Mutations in a minibinder against a betaproteobacterial cupin

The target is a cupin from Betaproteobacteria.

Target sequence: MTTQGFVASHAKDARFERGLRSFFEYRDLGIHEATQGRVAAHVIRAAGGAAFLSQPHLHRTAFQLVYVLKGWIEFEYEGQGVVRLEAGSCVYQPPGIRHQELGHSDNVELFEVVLPGDFKTEEVSSVNP

Starting binder sequence: QFSRKDFLDKFKKQFPSRSPDELEEQADTAYEFYKRDIKKAKKKSGKDPDKAEQRDLFKAALAHLERASAI

Structure prediction before any mutation:
Amino acid sequence: MTTQGFVASHAKDARFERGLRSFFEYRDLGIHEATQGRVAAHVIRAAGGAAFLSQPHLHRTAFQLVYVLKGWIEFEYEGQGVVRLEAGSCVYQPPGIRHQELGHSDNVELFEVVLPGDFKTEEVSSVNP
Amino acid sequence: QFSRKDFLDKFKKQFPSRSPDELEEQADTAYEFYKRDIKKAKKKSGKDPDKAEQRDLFKAALAHLERASAI
């Protein structure tokens, strides 16, 4: 049995970096390294100055949880319609659920946990096949 | 040995519907992760990474970028 590392990540030391989506910035929380890739976690926020461009997609995950810390974000989900998430909202995105972001506030901040920590994202033609 | 273009070519293949500007930014970001990891590996071992290590770091940088995407 492999022993996982301990990590604490503090907001005062946060560094946001660009990621796969140009309209968001991502703060790595150290979980991927600490768990040897079993789990990934980020704080995600709107990036200033980037044009919003959203496409339907899915993630090849076993578990994905998103909690809204500030502002709001809106998605269309396969089979669920449009869901608006606000500060305090939490969504569980089942494995492979198709979804598309419809918009977010300029101040949005999200907390996200994903298992496994390394996964693939696939663009799809539509949220509902 | 891996360049920014190598990342761009990978992303064009994986995300064919993305705009050129988006792909360029993604390639820049992944390449920065890669260069950072190359420097870290060189500092840790005292020598430049070999071709096998470079390929591993290239794949790791692609994975790093994709982890920063999961919404």

All structures and binding outcomes described here are computed predictions, and none has been measured.

Trial 1. Ile71Pro, at the binder's C-terminus, is predicted to improve binding over the starting design. Like isoleucine, proline lies against target Phe75 and Leu110, with its backbone hydrogen-bonded to target His57, His59 and His99. It also reaches target Phe24, so the compact, rigid ring may fit this hydrophobic pocket better. The mutant becomes the running best.

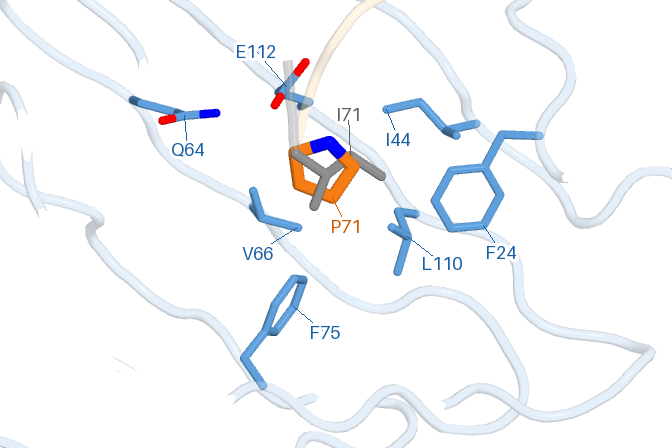
Ile71Pro near target Phe24, Phe75 and Leu110, with the old side chain in gray, the new one in orange and target residues in blue. Throughout, dashed lines are the polar contacts of just the one model drawn; the text counts only contacts that most of the models share.

Trial 2. Ala68Met, in the binder's C-terminal loop, is computed to be favorable. Alanine packs only against target Tyr26, whereas methionine extends to target Gly19 and His42 and keeps the backbone hydrogen bonds to target Leu20 and Tyr26. The longer side chain probably fills space that alanine leaves empty. It is carried forward.

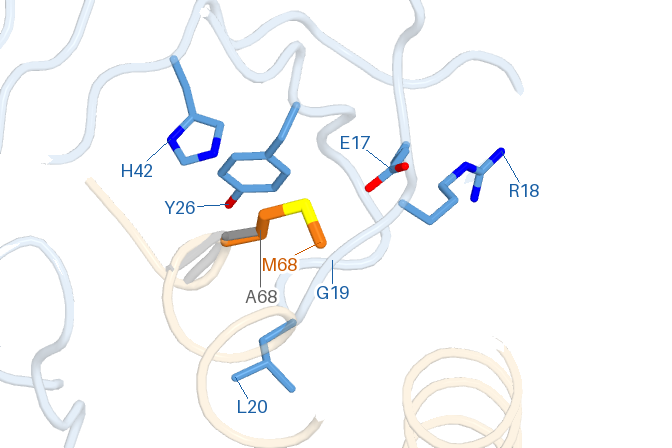
Ala68Met with target Gly19, Leu20, Tyr26 and His42.

Trial 3. Ser69Ala, in the same loop, is predicted to be tolerated, with no clear gain. Alanine loses serine's hydrogen bond to target Thr121 but still rests against target Leu20 and Thr121, and the backbone bond to target Arg21 persists. The hydroxyl appears dispensable. The running best retains serine.

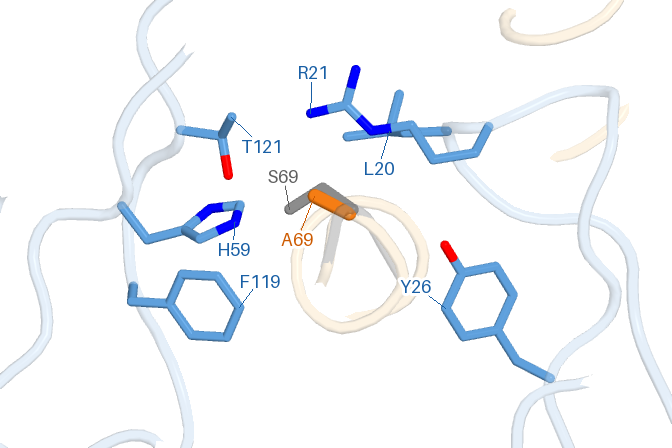
Ser69Ala with target Leu20, Arg21 and Thr121.

Trial 4. Gln14Lys, Gln26Ile, Phe58Tyr and Met68Asp together leave predicted binding about the same. In helix 1, Lys14 gives up a hydrogen bond to target Thr121 and sits near the like charge of target Lys120. Binder Ile26 still touches target Leu20 but loses the bond to its backbone, and position 58 makes no stable contact. Binder Asp68 approaches acidic target Glu17, yet replaces packing against target His42 with a hydrogen bond, which may compensate. None is retained.

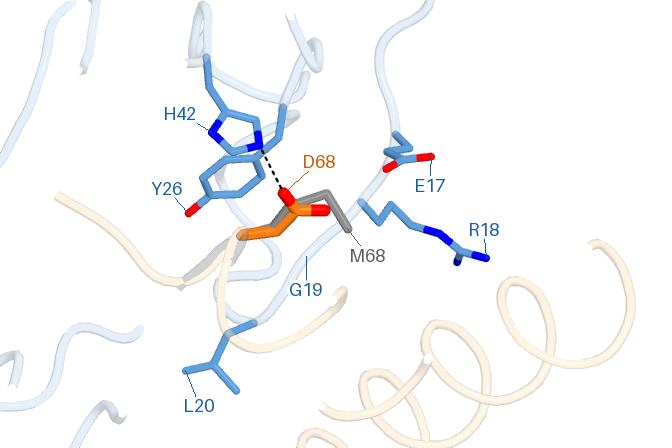
Met68Asp with target Glu17, Gly19, Tyr26 and His42.

Trial 5. Arg18Lys, Leu65Arg, Met68Val and Pro71His are jointly predicted to impair binding severely. Binder Lys18 loses arginine's contacts with target Leu20 and Glu123. In helix 3, Arg65 exchanges packing on target Gly19 and Leu20 for polar contacts, including a salt bridge to target Glu17. Binder Val68 falls short of target His42, while His71 adds hydrogen bonds but brings a larger, polar ring into the pocket. Lost hydrophobic packing may contribute, though no mutation is isolated. The set is discarded.

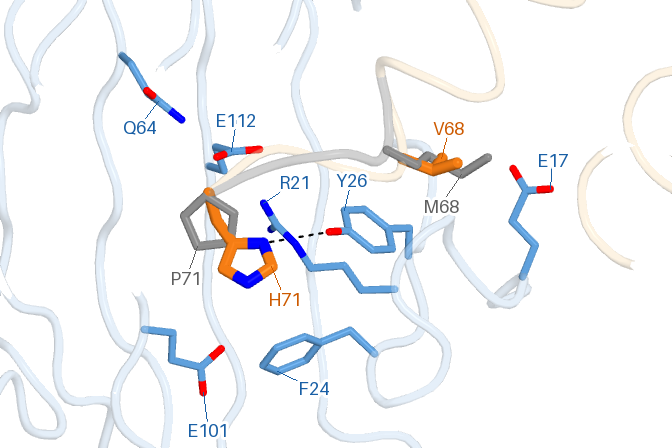
Pro71His and Met68Val with target Glu17, Arg21, Phe24, Tyr26 and Glu112.

Trial 6. Phe11Tyr, in helix 1, has no clear predicted effect. Tyrosine touches target Leu20, whereas phenylalanine has no lasting target contact. Binder Arg18 and Glu66 stop packing against that leucine, so contact seems to be redistributed rather than added. The running best stands.

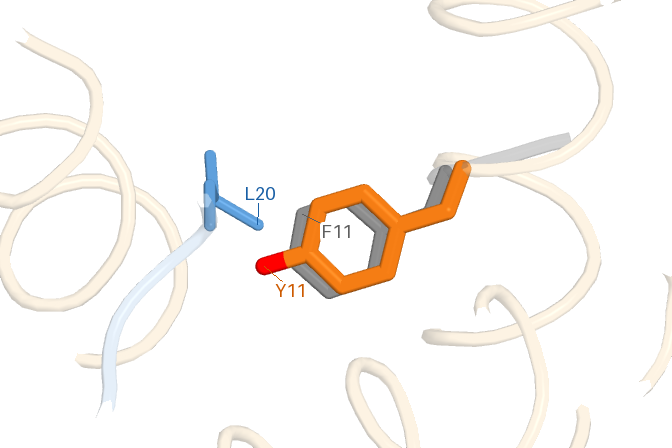
Phe11Tyr beside target Leu20.

Trial 7. With Ser17Gly, Asp37Gly, Ala63Asn and Ala70Gly, the design is predicted to bind better. Binder positions 17 and 37 have little or no target contact before or after. In helix 3, Asn63 packs against target Asp118, which alanine only grazes. Binder Gly70 keeps the backbone bond to target Tyr26, while neighboring Pro71 gains contact with target Val66 and trades its bond to target His57 for one to Gln93. Glycine's flexibility may let the terminus settle, but credit cannot be assigned. All four are carried forward.

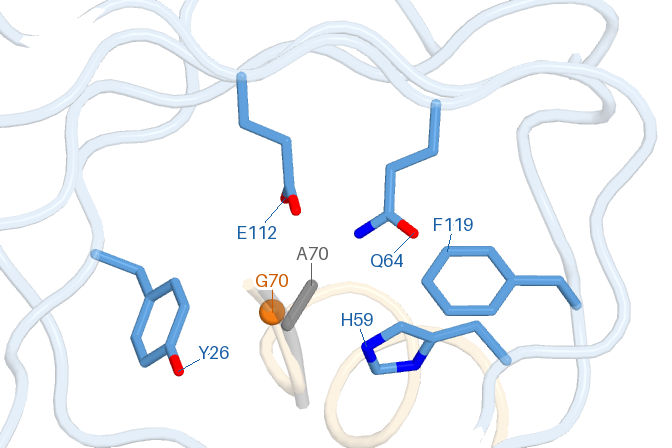
Ala70Gly with target Tyr26, His59 and Phe119.

Trial 8. Arg18Gly with Glu25Lys is predicted to be tolerated, without improvement. In the binder's loop before helix 2, Gly18 loses the salt bridge to target Glu123 and the contacts with target Leu20, but also removes a charge near target Arg21. Binder Lys25 replaces a salt bridge to target Arg18 with like-charge proximity and packing. New hydrogen bonds from binder Glu22 and Gln26 may offset the losses, and neither salt bridge appears essential. The pair is not kept.

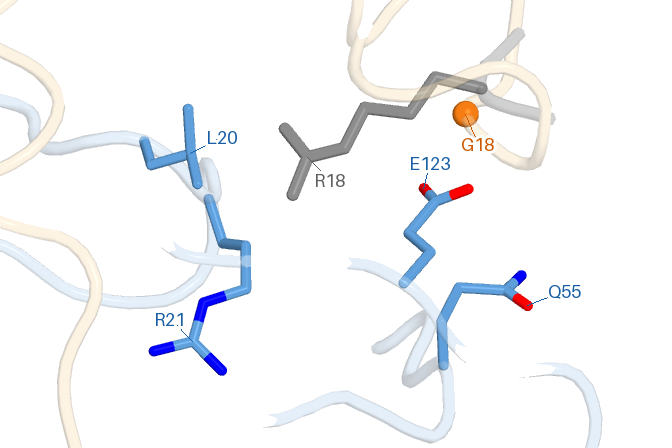
Arg18Gly with target Leu20, Arg21 and Glu123.

Trial 9. Lys44Ala, in helix 2, leaves predicted binding essentially unchanged. Neither side chain has a stable contact with the target, consistent with a position outside the interface. Lysine stays in the running best.

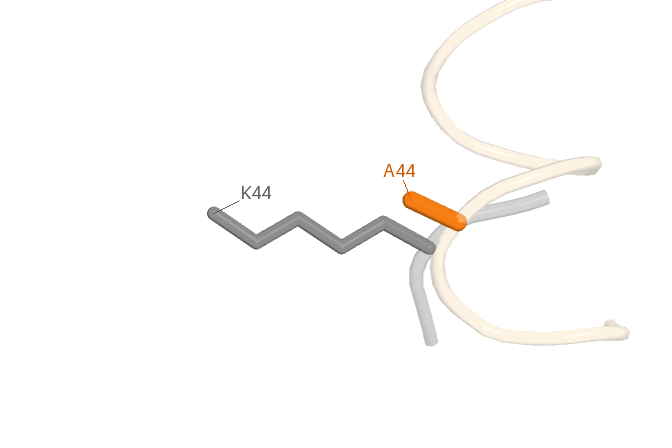
Lys44Ala, with no target residue close enough to be drawn.

Trial 10. Arg67Leu, in helix 3, is predicted to be highly damaging. Arginine forms a salt bridge with target Asp118 and a hydrogen bond with target His32. Leucine makes neither, although it still packs against target His32 and Gly117 and adds Ala40 and Phe119. Extra nonpolar contact apparently cannot replace the charged, hydrogen-bonding group. Arg67 is kept.

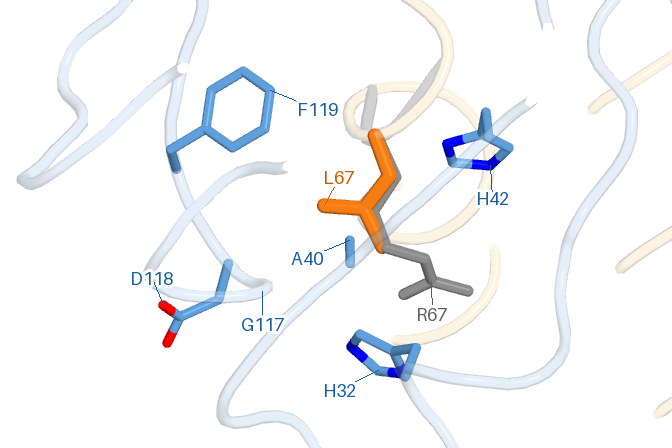
Arg67Leu with target His32, Ala40, Asp118 and Phe119.

Trial 11. For Arg18Tyr, Glu22Asp, Glu25Thr and Pro71Asp combined, the predicted effect is strongly negative. Binder Tyr18 and Thr25 lose salt bridges to target Glu123 and Arg18, respectively, while Asp22 hydrogen-bonds to target Ser22. Binder Asp71 pairs with target Arg21 but lies near acidic Glu101 and no longer packs against target Phe24, Val66 or Leu110. Since trial 8 tolerates losing the same salt bridges, the charge in the pocket is the likelier cause, though it is not tested alone. The running best is unchanged.

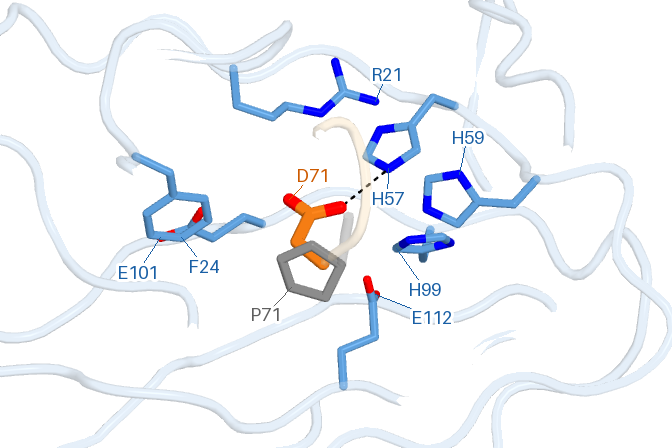
Pro71Asp with target Arg21, Phe24, His57 and Glu101.

Trial 12. Leu23His, in helix 2, is computed to be neutral. Neither residue engages the target steadily, so the added polarity probably has little bearing on the interface. It is not adopted.

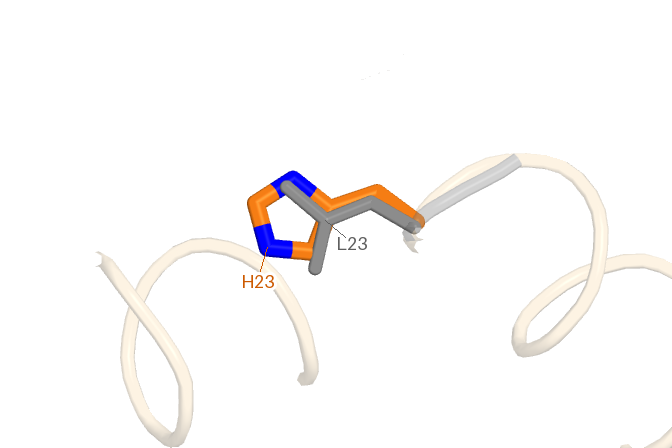
Leu23His, with no target residue near enough to be shown.

Trial 13. The combination of Glu66Trp, Arg67Leu, Met68Leu and Pro71Tyr is predicted to bind far worse. Binder Trp66 loses the salt bridge to target Lys120, Leu67 again lacks the bonds to target His32 and Asp118, and Leu68 loses the backbone bond to target Tyr26. Binder Tyr71 reaches further, to target Phe23, Ile73 and Glu101, without rescuing the design. Arg67Leu alone gives a large predicted loss in trial 10, so the other mutations cannot be judged. All are dropped.

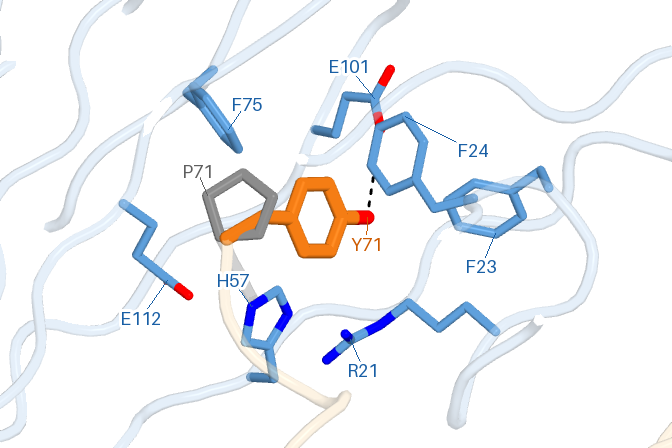
Pro71Tyr with target Phe23, Phe24, Phe75 and Glu101.

Trial 14. Gln26Ile with His64Lys is predicted to be advantageous. In helix 2, isoleucine offers target Leu20 a nonpolar partner in place of glutamine. In helix 3, lysine turns histidine's hydrogen bond with target Glu17 into a salt bridge. Binder Arg18 and Glu22 also gain contacts with target Gln55. Both substitutions suit their neighbors chemically, but neither is tested alone. The pair joins the running best.

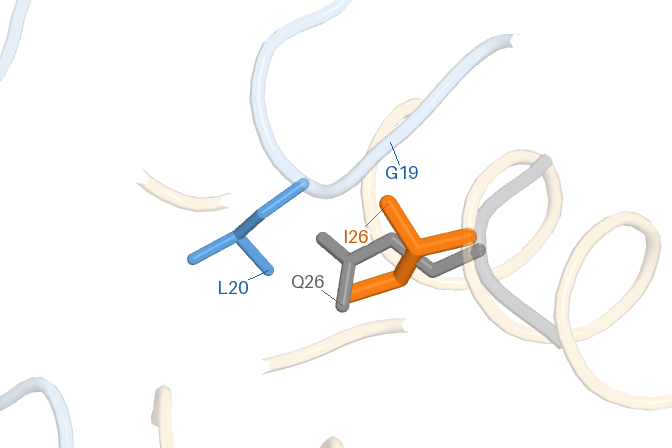
Gln26Ile with target Gly19 and Leu20.

Trial 15. Phe15Met, in the loop after helix 1, is computed to be unfavorable. Both residues pack against target Leu20 and Glu123, so the direct contacts do not explain the result. Binder Arg18 loses its packing on target Leu20, and Glu22 its bond to target Gln55, suggesting that the rigid ring helps organize this region. Phenylalanine remains.

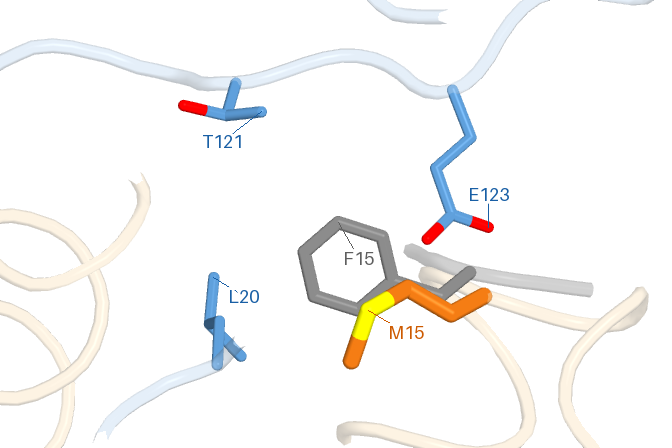
Phe15Met with target Leu20, Thr121 and Glu123.

Trial 16. Glu22Arg with Arg67Asp is predicted to impair binding greatly. In helix 2, Arg22 leaves target Leu53 and Gln55 and hydrogen-bonds to the backbone of target Gly19 and Leu20. Binder Asp67 loses contact with target His32 and sets a negative charge beside target Asp118. This reversal is the probable cause, given trial 10, although Arg22 may contribute. Neither is kept.

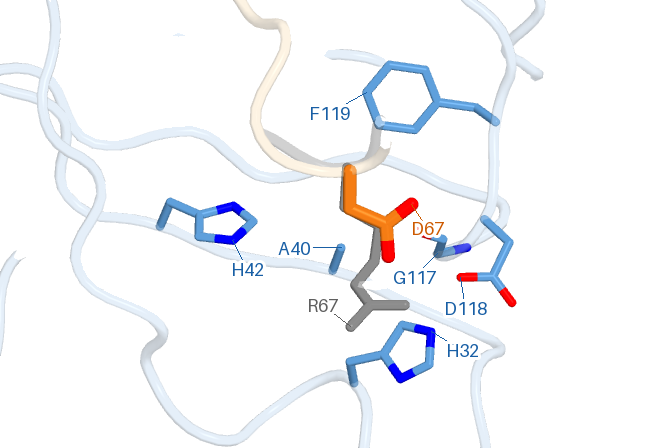
Arg67Asp with target His32, Gly117 and Asp118.

The best design overall comes from trial 14 and is predicted to bind far better than the start, with a confidently modelled interface. It carries Ser17Gly, Gln26Ile, Asp37Gly, Ala63Asn, His64Lys, Ala68Met, Ala70Gly and Ile71Pro.

Final binder sequence: QFSRKDFLDKFKKQFPGRSPDELEEIADTAYEFYKRGIKKAKKKSGKDPDKAEQRDLFKAALNKLERMSGP

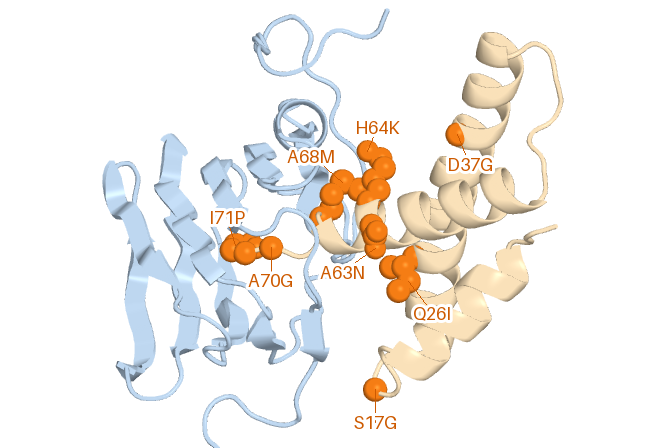
The final complex, with the target in pale blue, the binder in pale orange and side chains that differ from the start as orange spheres.

The predictions favor a binder anchored by the end of helix 3 and its C-terminal loop. Binder position 67 needs arginine's positive charge and hydrogen bonding toward target Asp118 and His32. Position 68 favors methionine over alanine, reaching target His42, and position 69 accepts serine or alanine. Position 71 favors a compact, nonpolar proline among target Phe24, Val66, Phe75 and Leu110, with its backbone bonded to target histidines. Around target Leu20, the favored design presents Phe15, Ile26 and Leu65, and it pairs Lys64 with target Glu17. Of these, only Phe15 is tested alone.

The predictions argue against leucine or an acidic residue at binder position 67 and against methionine at 15. Histidine, aspartate and tyrosine at 71 also warrant caution, although each appears only alongside other mutations. The substitutions tried at binder positions 11, 23 and 44 offer no predicted gain.